# Designing a minibinder for a Bacteroidales DUF4468 domain-containing protein

Target: MKKYIATAMLILITGFQLKAQKGTEQVFTSIPVVNGKVVFRQFIYTGTELSPEKKYDLLCQWAKNRYTKDPYLISLRYNNENLSITVSSKVELMVPGNKGSKNGKMLMSYRFDASITGAGCMFVVRDIYYEQADAKDSSSPIVAYPAEEMITNSAISSSTGEQKELRTALQKQTLTFLNELYNNLNKVFNTQE

Starting binder: SREEQIAEVKKLAKGMDKESLYKMMVGLMQASQEAYKNNDKELAELLYEFFDAAFEVAEEKLQ

This is the structural model for those sequences.
Amino acid sequence: MKKYIATAMLILITGFQLKAQKGTEQVFTSIPVVNGKVVFRQFIYTGTELSPEKKYDLLCQWAKNRYTKDPYLISLRYNNENLSITVSSKVELMVPGNKGSKNGKMLMSYRFDASITGAGCMFVVRDIYYEQADAKDSSSPIVAYPAEEMITNSAISSSTGEQKELRTALQKQTLTFLNELYNNLNKVFNTQE
Amino acid sequence: SREEQIAEVKKLAKGMDKESLYKMMVGLMQASQEAYKNNDKELAELLYEFFDAAFEVAEEKLQ
Repeated sequence: MKKYIATAMLILITGFQLKAQKGTEQVFTSIPVVNGKVVFRQFIYTGTELSPEKKYDLLCQWAKNRYTKDPYLISLRYNNENLSITVSSKVELMVPGNKGSKNGKMLMSYRFDASITGAGCMFVVRDIYYEQADAKDSSSPIVAYPAEEMITNSAISSSTGEQKELRTALQKQTLTFLNELYNNLNKVFNTQE
Repeated sequence: SREEQIAEVKKLAKGMDKESLYKMMVGLMQASQEAYKNNDKELAELLYEFFDAAFEVAEEKLQ
């Protein structure tokens, strides 16, 4: 009865060596929910030729280049003991505007952790929430909506009208951003000059 | 059940050395992507859940 699980894993283990990951692949295709939380996890395989310390140097250089000029960066922390970084940041997501407008914006807040291992880099994004991107209305309280209430399949299916359209667009834009983030970092480990 | 399948993946992953575990994780990730390209979203999501379970074990093994 459980034989297909063991068989699938054996096939997957042997398939591991078929090809290198390309920088344009979609590694996130749906919204994972584990214990009621939206957490995106991936692994960037880099092999063992570079030392963990060299990989960490590349990771830190990448993070500095990507985030230090970003006006939405909240924090970028380096942990040299664990060869890891932690980023808290926001990104603008383009969504359908109100009736008659083509361009709406929401801000997605996220926490991103990347950790160097002996064979690659562990990639984790969590604590995702959304808010209106109204840069001119700084005096009003900002209402933030967690990803669990907005972009899960159940959140979309339980909504109607403009809210459903918004949540569907947020799901797509979130996946697009996270795939871009993953591929951008993957190129660092898989493109050396 | 899905819970039982996830528990079996974690049990297998806990018994693996780190290098074998990383290979299994990459294999699961790639198979999930292939299932998605083949429009088998149900299989792709299942394989990603297995990847996620293995990833959780891998995090426990890191220092």

The binder has 63 residues in three helices. Its second and third helices meet the target's strand residues Arg41, Gln42, Phe43, Tyr45 and Met122, while the first two reach the target's N-terminal helix and the loop after it. All structures and binding effects here are computed, not measured.

## The third helix

The first candidate changes Glu45 to Ile and Phe50 to Tyr. The old residues only graze the target's Ser30 and Ile5, respectively. The pair is expected to weaken the complex, so the starting binder remains the working design. No reliable pose emerges, and such faint original contacts do not explain the loss.

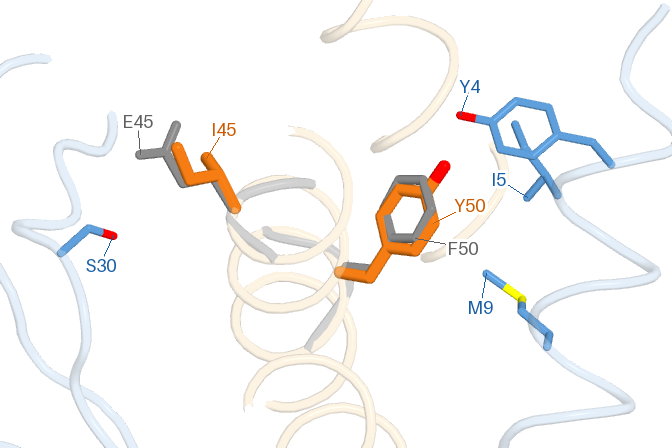
Glu45 to Ile and Phe50 to Tyr, overlaid on the earlier pose, with old side chains gray, new ones orange and target residues, including Ile5 and Ser30, blue. Here and below, any dashes link polar atoms that lie close in one sampled model; the text follows the consensus of the predictions, so the two can differ.

Next is Asp52 to Leu, which removes a salt bridge to the target's Arg41. One would expect this variant to bind more tightly, and it becomes the working design. Leu52 rests against the same arginine, although binder Tyr48 and Phe51 each give up some contact. Arginine has a long hydrocarbon stem, and covering it may be worth more than an exposed charge pair.

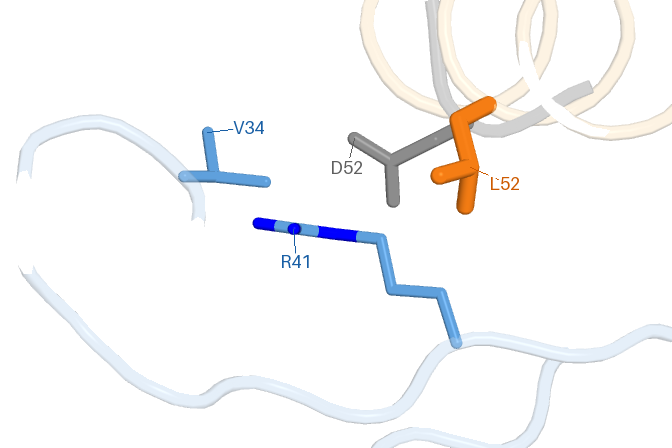
Asp52 to Leu beside the target's Val34 and Arg41.

## The second helix and its neighbors

Binder Val26 sits against the target's Leu18, Phe43 and Tyr45. Changing Val26 to Ala is predicted to be favorable, and it is kept. Alanine reaches the same partners, while binder Met29 loses touch with target Phe43. Probably the smaller residue fits this hydrophobic patch more easily, and it also suits a helix better than β-branched valine.

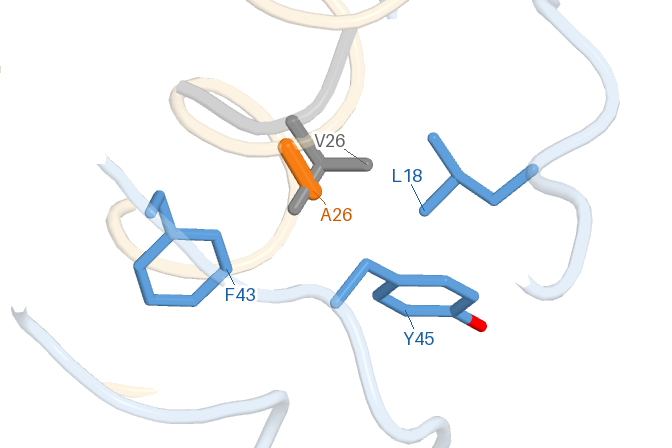
Val26 to Ala with the target's Leu18, Phe43 and Tyr45.

The next candidate combines Tyr22 to Lys, Gln30 to Tyr and Leu43 to His. Tyr22 touches the target's Thr117 and Ala119. Gln30 lies against target Phe16 and Leu18 and hydrogen-bonds to the Lys19 backbone, while binder Leu43 has no lasting contact. The modelled complex forms far less readily, and all three are dropped. No dependable pose remains. Losing the ring at 22 or the hydrogen bond at 30 could be responsible, as could disturbing the binder's fold at 43.

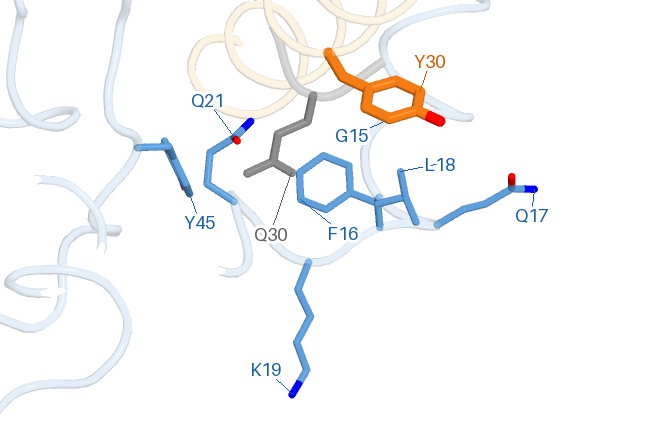
Gln30 to Tyr near the target's Phe16, Leu18 and Lys19.

Tyr22 to Phe removes only the hydroxyl from the ring beside the target's Thr117 and Ala119. This sequence is predicted to bind more tightly and is carried forward. Phe22 keeps Thr117 and trades Ala119 for target Phe43, while binder Glu59 leaves target Met122. A fully nonpolar ring likely settles better here.

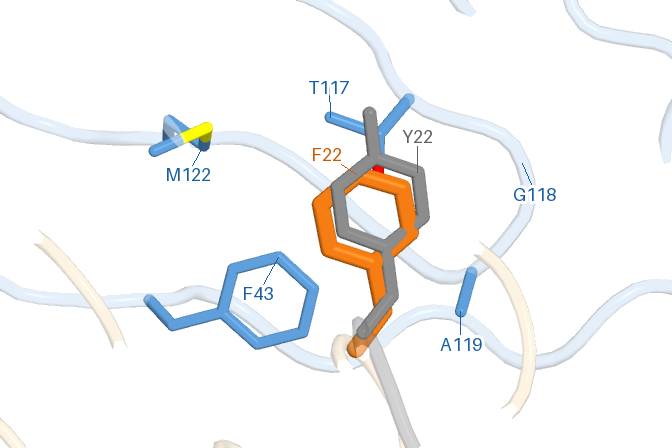
Tyr22 to Phe among the target's Phe43, Thr117 and Ala119.

Then come Glu19 to Met and Gly27 to Ala. Glu19 has no steady partner, and Gly27 just brushes the target's Ile13 and Leu18. The variant is computed to be a better binder, and both substitutions stay. Met19 reaches target Thr48 and Gly118, Ala27 meets Phe16, and binder Leu12 picks up Thr7. Added nonpolar contact and a helix steadied by replacing glycine are both plausible reasons, but their shares cannot be separated.

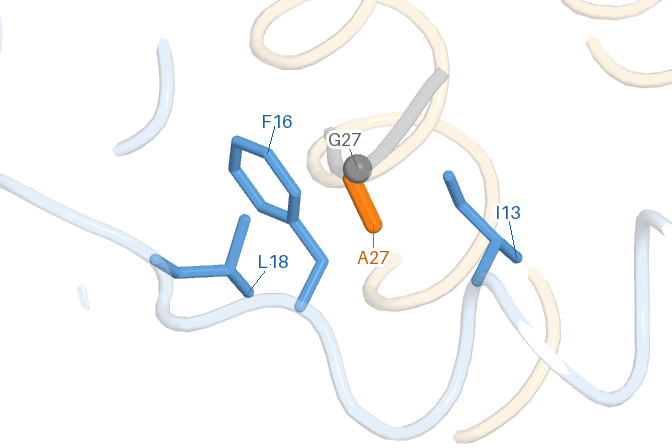
Gly27 to Ala near the target's Ile13, Phe16 and Leu18.

## Facing the target's strands and N-terminal helix

Binder Phe55 lies across the target's Arg41, Met122 and Val124. Phe55 to Leu is expected to weaken the complex greatly and is not kept. The variant cannot be placed on the target with any certainty. Since leucine is also hydrophobic, the likely requirement is the ring's reach and flat face.

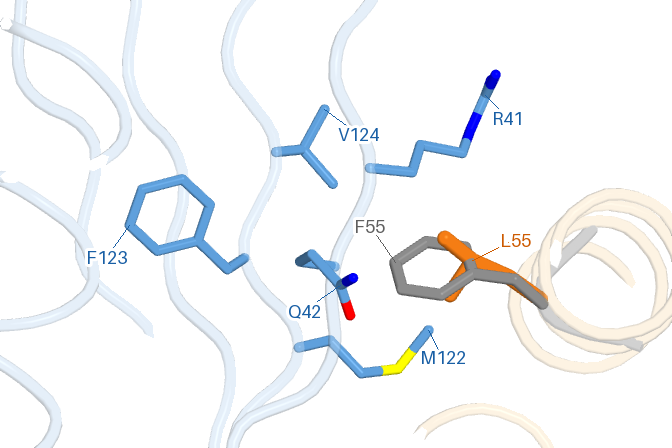
Phe55 to Leu, overlaid on the earlier pose, with the target's Arg41, Met122 and Val124.

The following candidate carries Met24 to Gln, Ala27 to Glu and Phe51 to Met. Met24 touches the target's Leu10, Ala27 its Phe16, and Phe51 its Gln42 and Phe43. One would expect much weaker binding, so the working design stands. Again there is no trustworthy pose. Polar groups facing hydrophobic partners and the loss of a ring are all suspects.

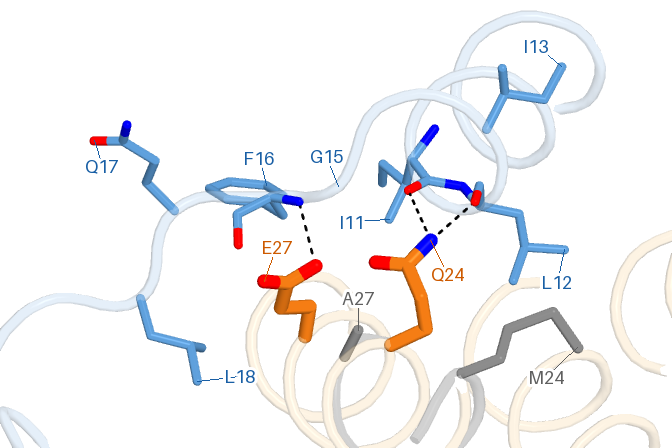
Ala27 to Glu and Met24 to Gln near the target's Ile13, Phe16 and Leu18.

Another combination is Leu12 to Gln, Met24 to Phe and Met29 to Gln. Beforehand, Leu12 touches the target's Thr7 and Leu10, Met24 its Leu10, and Met29 its Gln21. The predicted effect is favorable, and all three are adopted. Phe24 spans target Leu10 and Ile13, and Gln29 hydrogen-bonds to Gln42. Gln12 retains only Leu10, which binder Leu28 loses. The broader nonpolar surface or the new hydrogen bond could account for the gain.

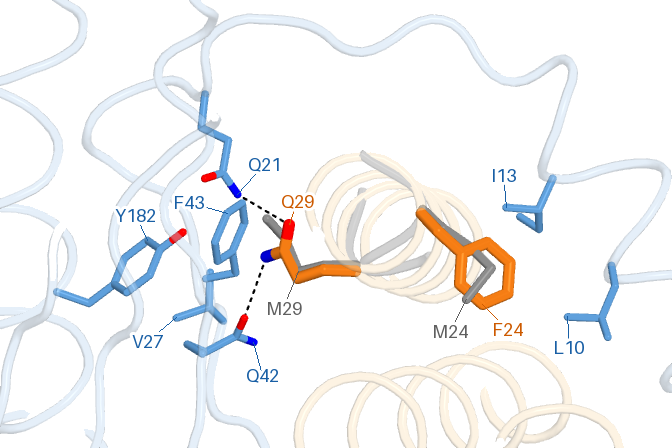
Met29 to Gln and Met24 to Phe with the target's Leu10, Ile13 and Gln42.

Next, Phe22 to Tyr comes with Ala27 to Met and Tyr48 to Leu. Phe22 contacts the target's Thr117, Ala27 its Phe16, and Tyr48 hydrogen-bonds to its Arg41 backbone. In the model the complex forms far less readily, and the set is discarded. The binder shifts: Tyr22 touches target Phe43, Thr117 and Ala119, Met27 meets Ile11 and Leu18, and Leu48 has no steady partner. Binder Gln29 gains a bond to the target's Phe43 backbone, but Gln5, Gln12 and Phe24 lose contacts with its N-terminal helix. Tyrosine at 22 already fared worse alone, and bulk at 27 or the missing bond at 48 may add to the cost.

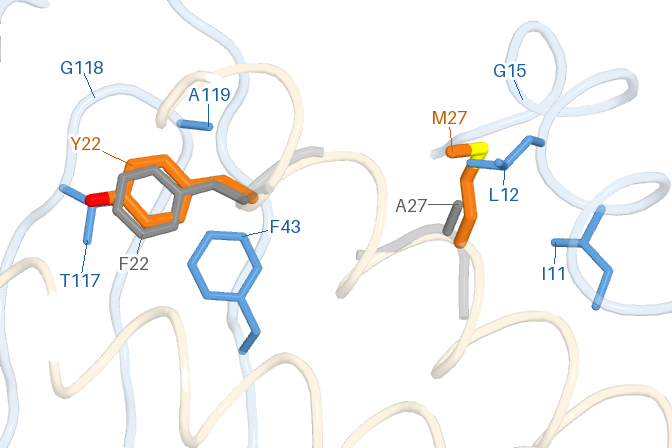
Phe22 to Tyr and Ala27 to Met with the target's Ile11, Phe43, Thr117 and Ala119.

## Around the target's N-terminal helix and loops

Ala31 to Gln enlarges a binder residue that touches the target's Phe16. Predicted tightness is about unchanged, so alanine stays. Gln31 still meets Phe16, while binder Phe24 loses target Ile13. There seems to be room here, but little to gain from glutamine.

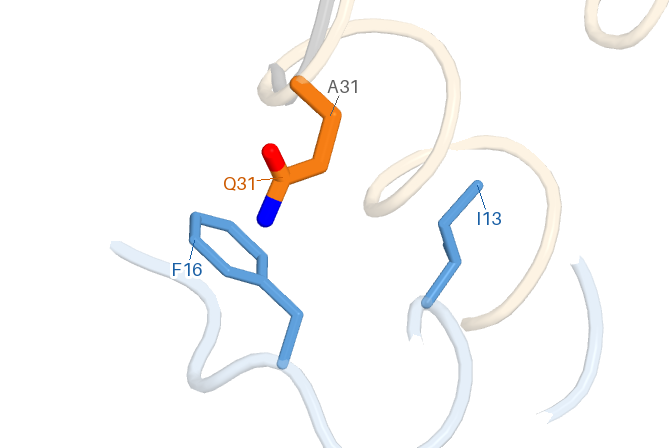
Ala31 to Gln beside the target's Ile13 and Phe16.

Ile6 to Val trims a binder residue with no regular target contact. The variant is modelled as about as good a binder, and Ile6 is retained. Valine makes no steady contact either, as fits a conservative change away from the interface.

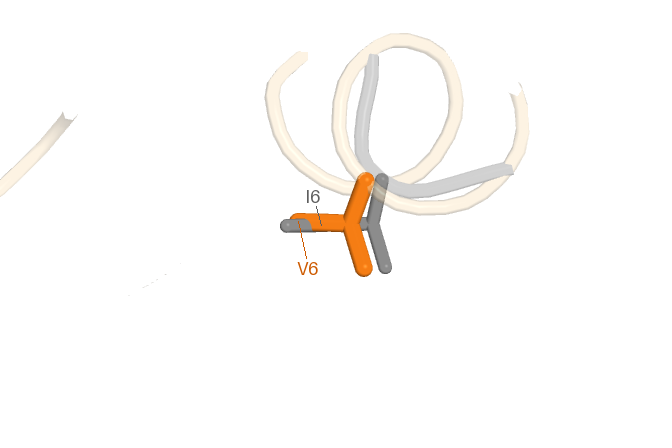
Ile6 to Val, with no target residue close enough to draw.

Phe24 to Tyr, Gln30 to Thr and Leu47 to Val arrive together. Phe24 covers the target's Leu10 and Ile13, Gln30 holds its loop at Phe16, Leu18 and Lys19, and Leu47 touches its Met9. The combination is expected to weaken the complex and is set aside. Tyr24 keeps only Leu10, Thr30 loses the backbone hydrogen bond and merely skims the loop, and Val47 hardly reaches Met9. Binder Gln29 gains hydrogen bonds to target Tyr182 and the Phe43 backbone, apparently without compensating. The shorter side chains may simply lack reach.

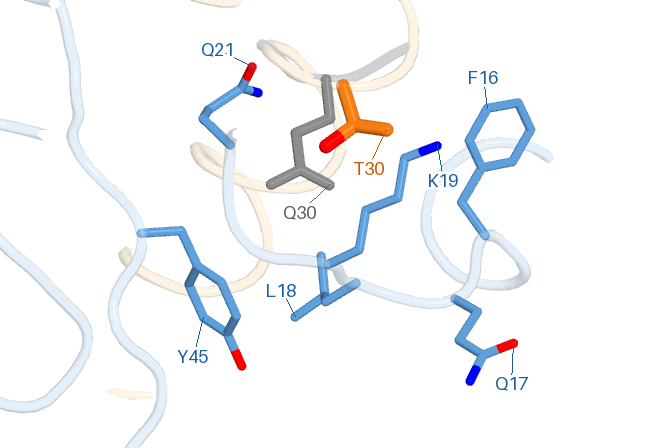
Gln30 to Thr near the target's Phe16, Leu18, Lys19 and Gln21.

Ser32 to Lys, Glu34 to Lys and Ala44 to Ser alter binder positions that have no consistent target contact. One would expect tighter binding, and this becomes the working design. Lys32 hydrogen-bonds to the target's Val27 backbone, while Lys34 and Ser44 stay unengaged. Binder Gln33 and Tyr36 gain hydrogen bonds to target Glu25 and Gln26. Meanwhile binder Ala27 moves from target Phe16 to Ile13, Ala31 leaves Phe16, and Gln29 loses its bond to Gln42. The richer polar network probably helps, though no substitution is isolated.

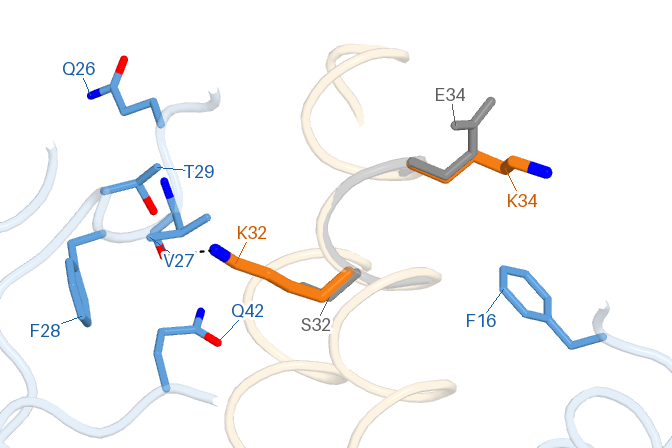
Ser32 to Lys and Glu34 to Lys near the target's Gln26, Val27 and Thr29.

Gln12 to Leu restores the starting residue where glutamine now only brushes the target's Leu10. Essentially no effect is predicted, so Gln12 stays. Leucine makes firmer contact with Leu10 without apparent benefit, suggesting that position 12 contributed little to the earlier combined gain.

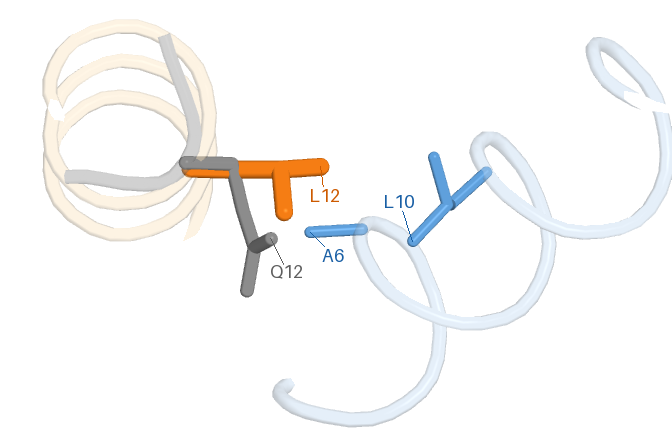
Gln12 to Leu beside the target's Ala6 and Leu10.

## The whole interface

The best design overall is the candidate that introduced Lys32, Lys34 and Ser44. It also carries Gln12, Met19, Phe22, Phe24, Ala26, Ala27, Gln29 and Leu52, and is predicted to bind far better than the start, with a confidently modelled interface.

Final binder: SREEQIAEVKKQAKGMDKMSLFKFMAALQQAKQKAYKNNDKELSELLYEFFLAAFEVAEEKLQ

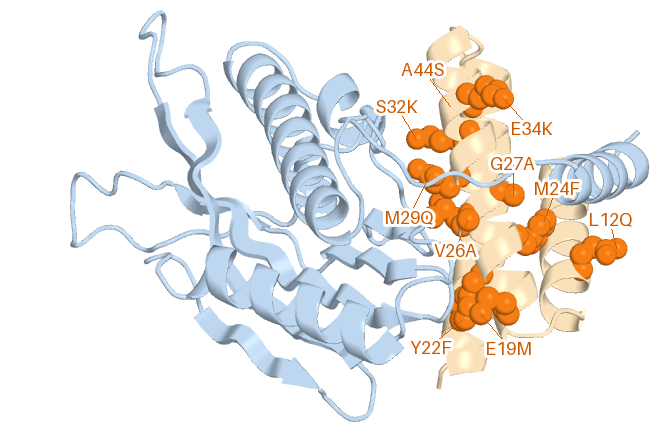
The final complex, with the target pale blue, the binder pale orange and side chains that differ from the start as orange spheres.

The predictions favor nonpolar coverage of the target's strands, and single substitutions give the clearest evidence. They favor the binder's Phe55 over target Arg41, Met122 and Val124, leucine at 52 along Arg41, phenylalanine at 22 by Thr117, and a small alanine at 26 against Leu18, Phe43 and Tyr45.

Combined substitutions point, less firmly, to nonpolar Met19, Phe24 and Phe51 and a small Ala27 on the binder. They also favor polar side chains long enough to hydrogen-bond to the target's backbone: Gln30 to Lys19, Lys32 to Val27 and Tyr48 to Arg41. Binder positions 6, 12 and 31 tolerate the alternatives tried.

The predictions argue against replacing the ring at 55 with leucine or putting a hydroxyl on the ring at 22. More tentatively, they discourage bulk or charge at 27, polar groups at 24, and giving up the backbone hydrogen bonds from 30 and 48.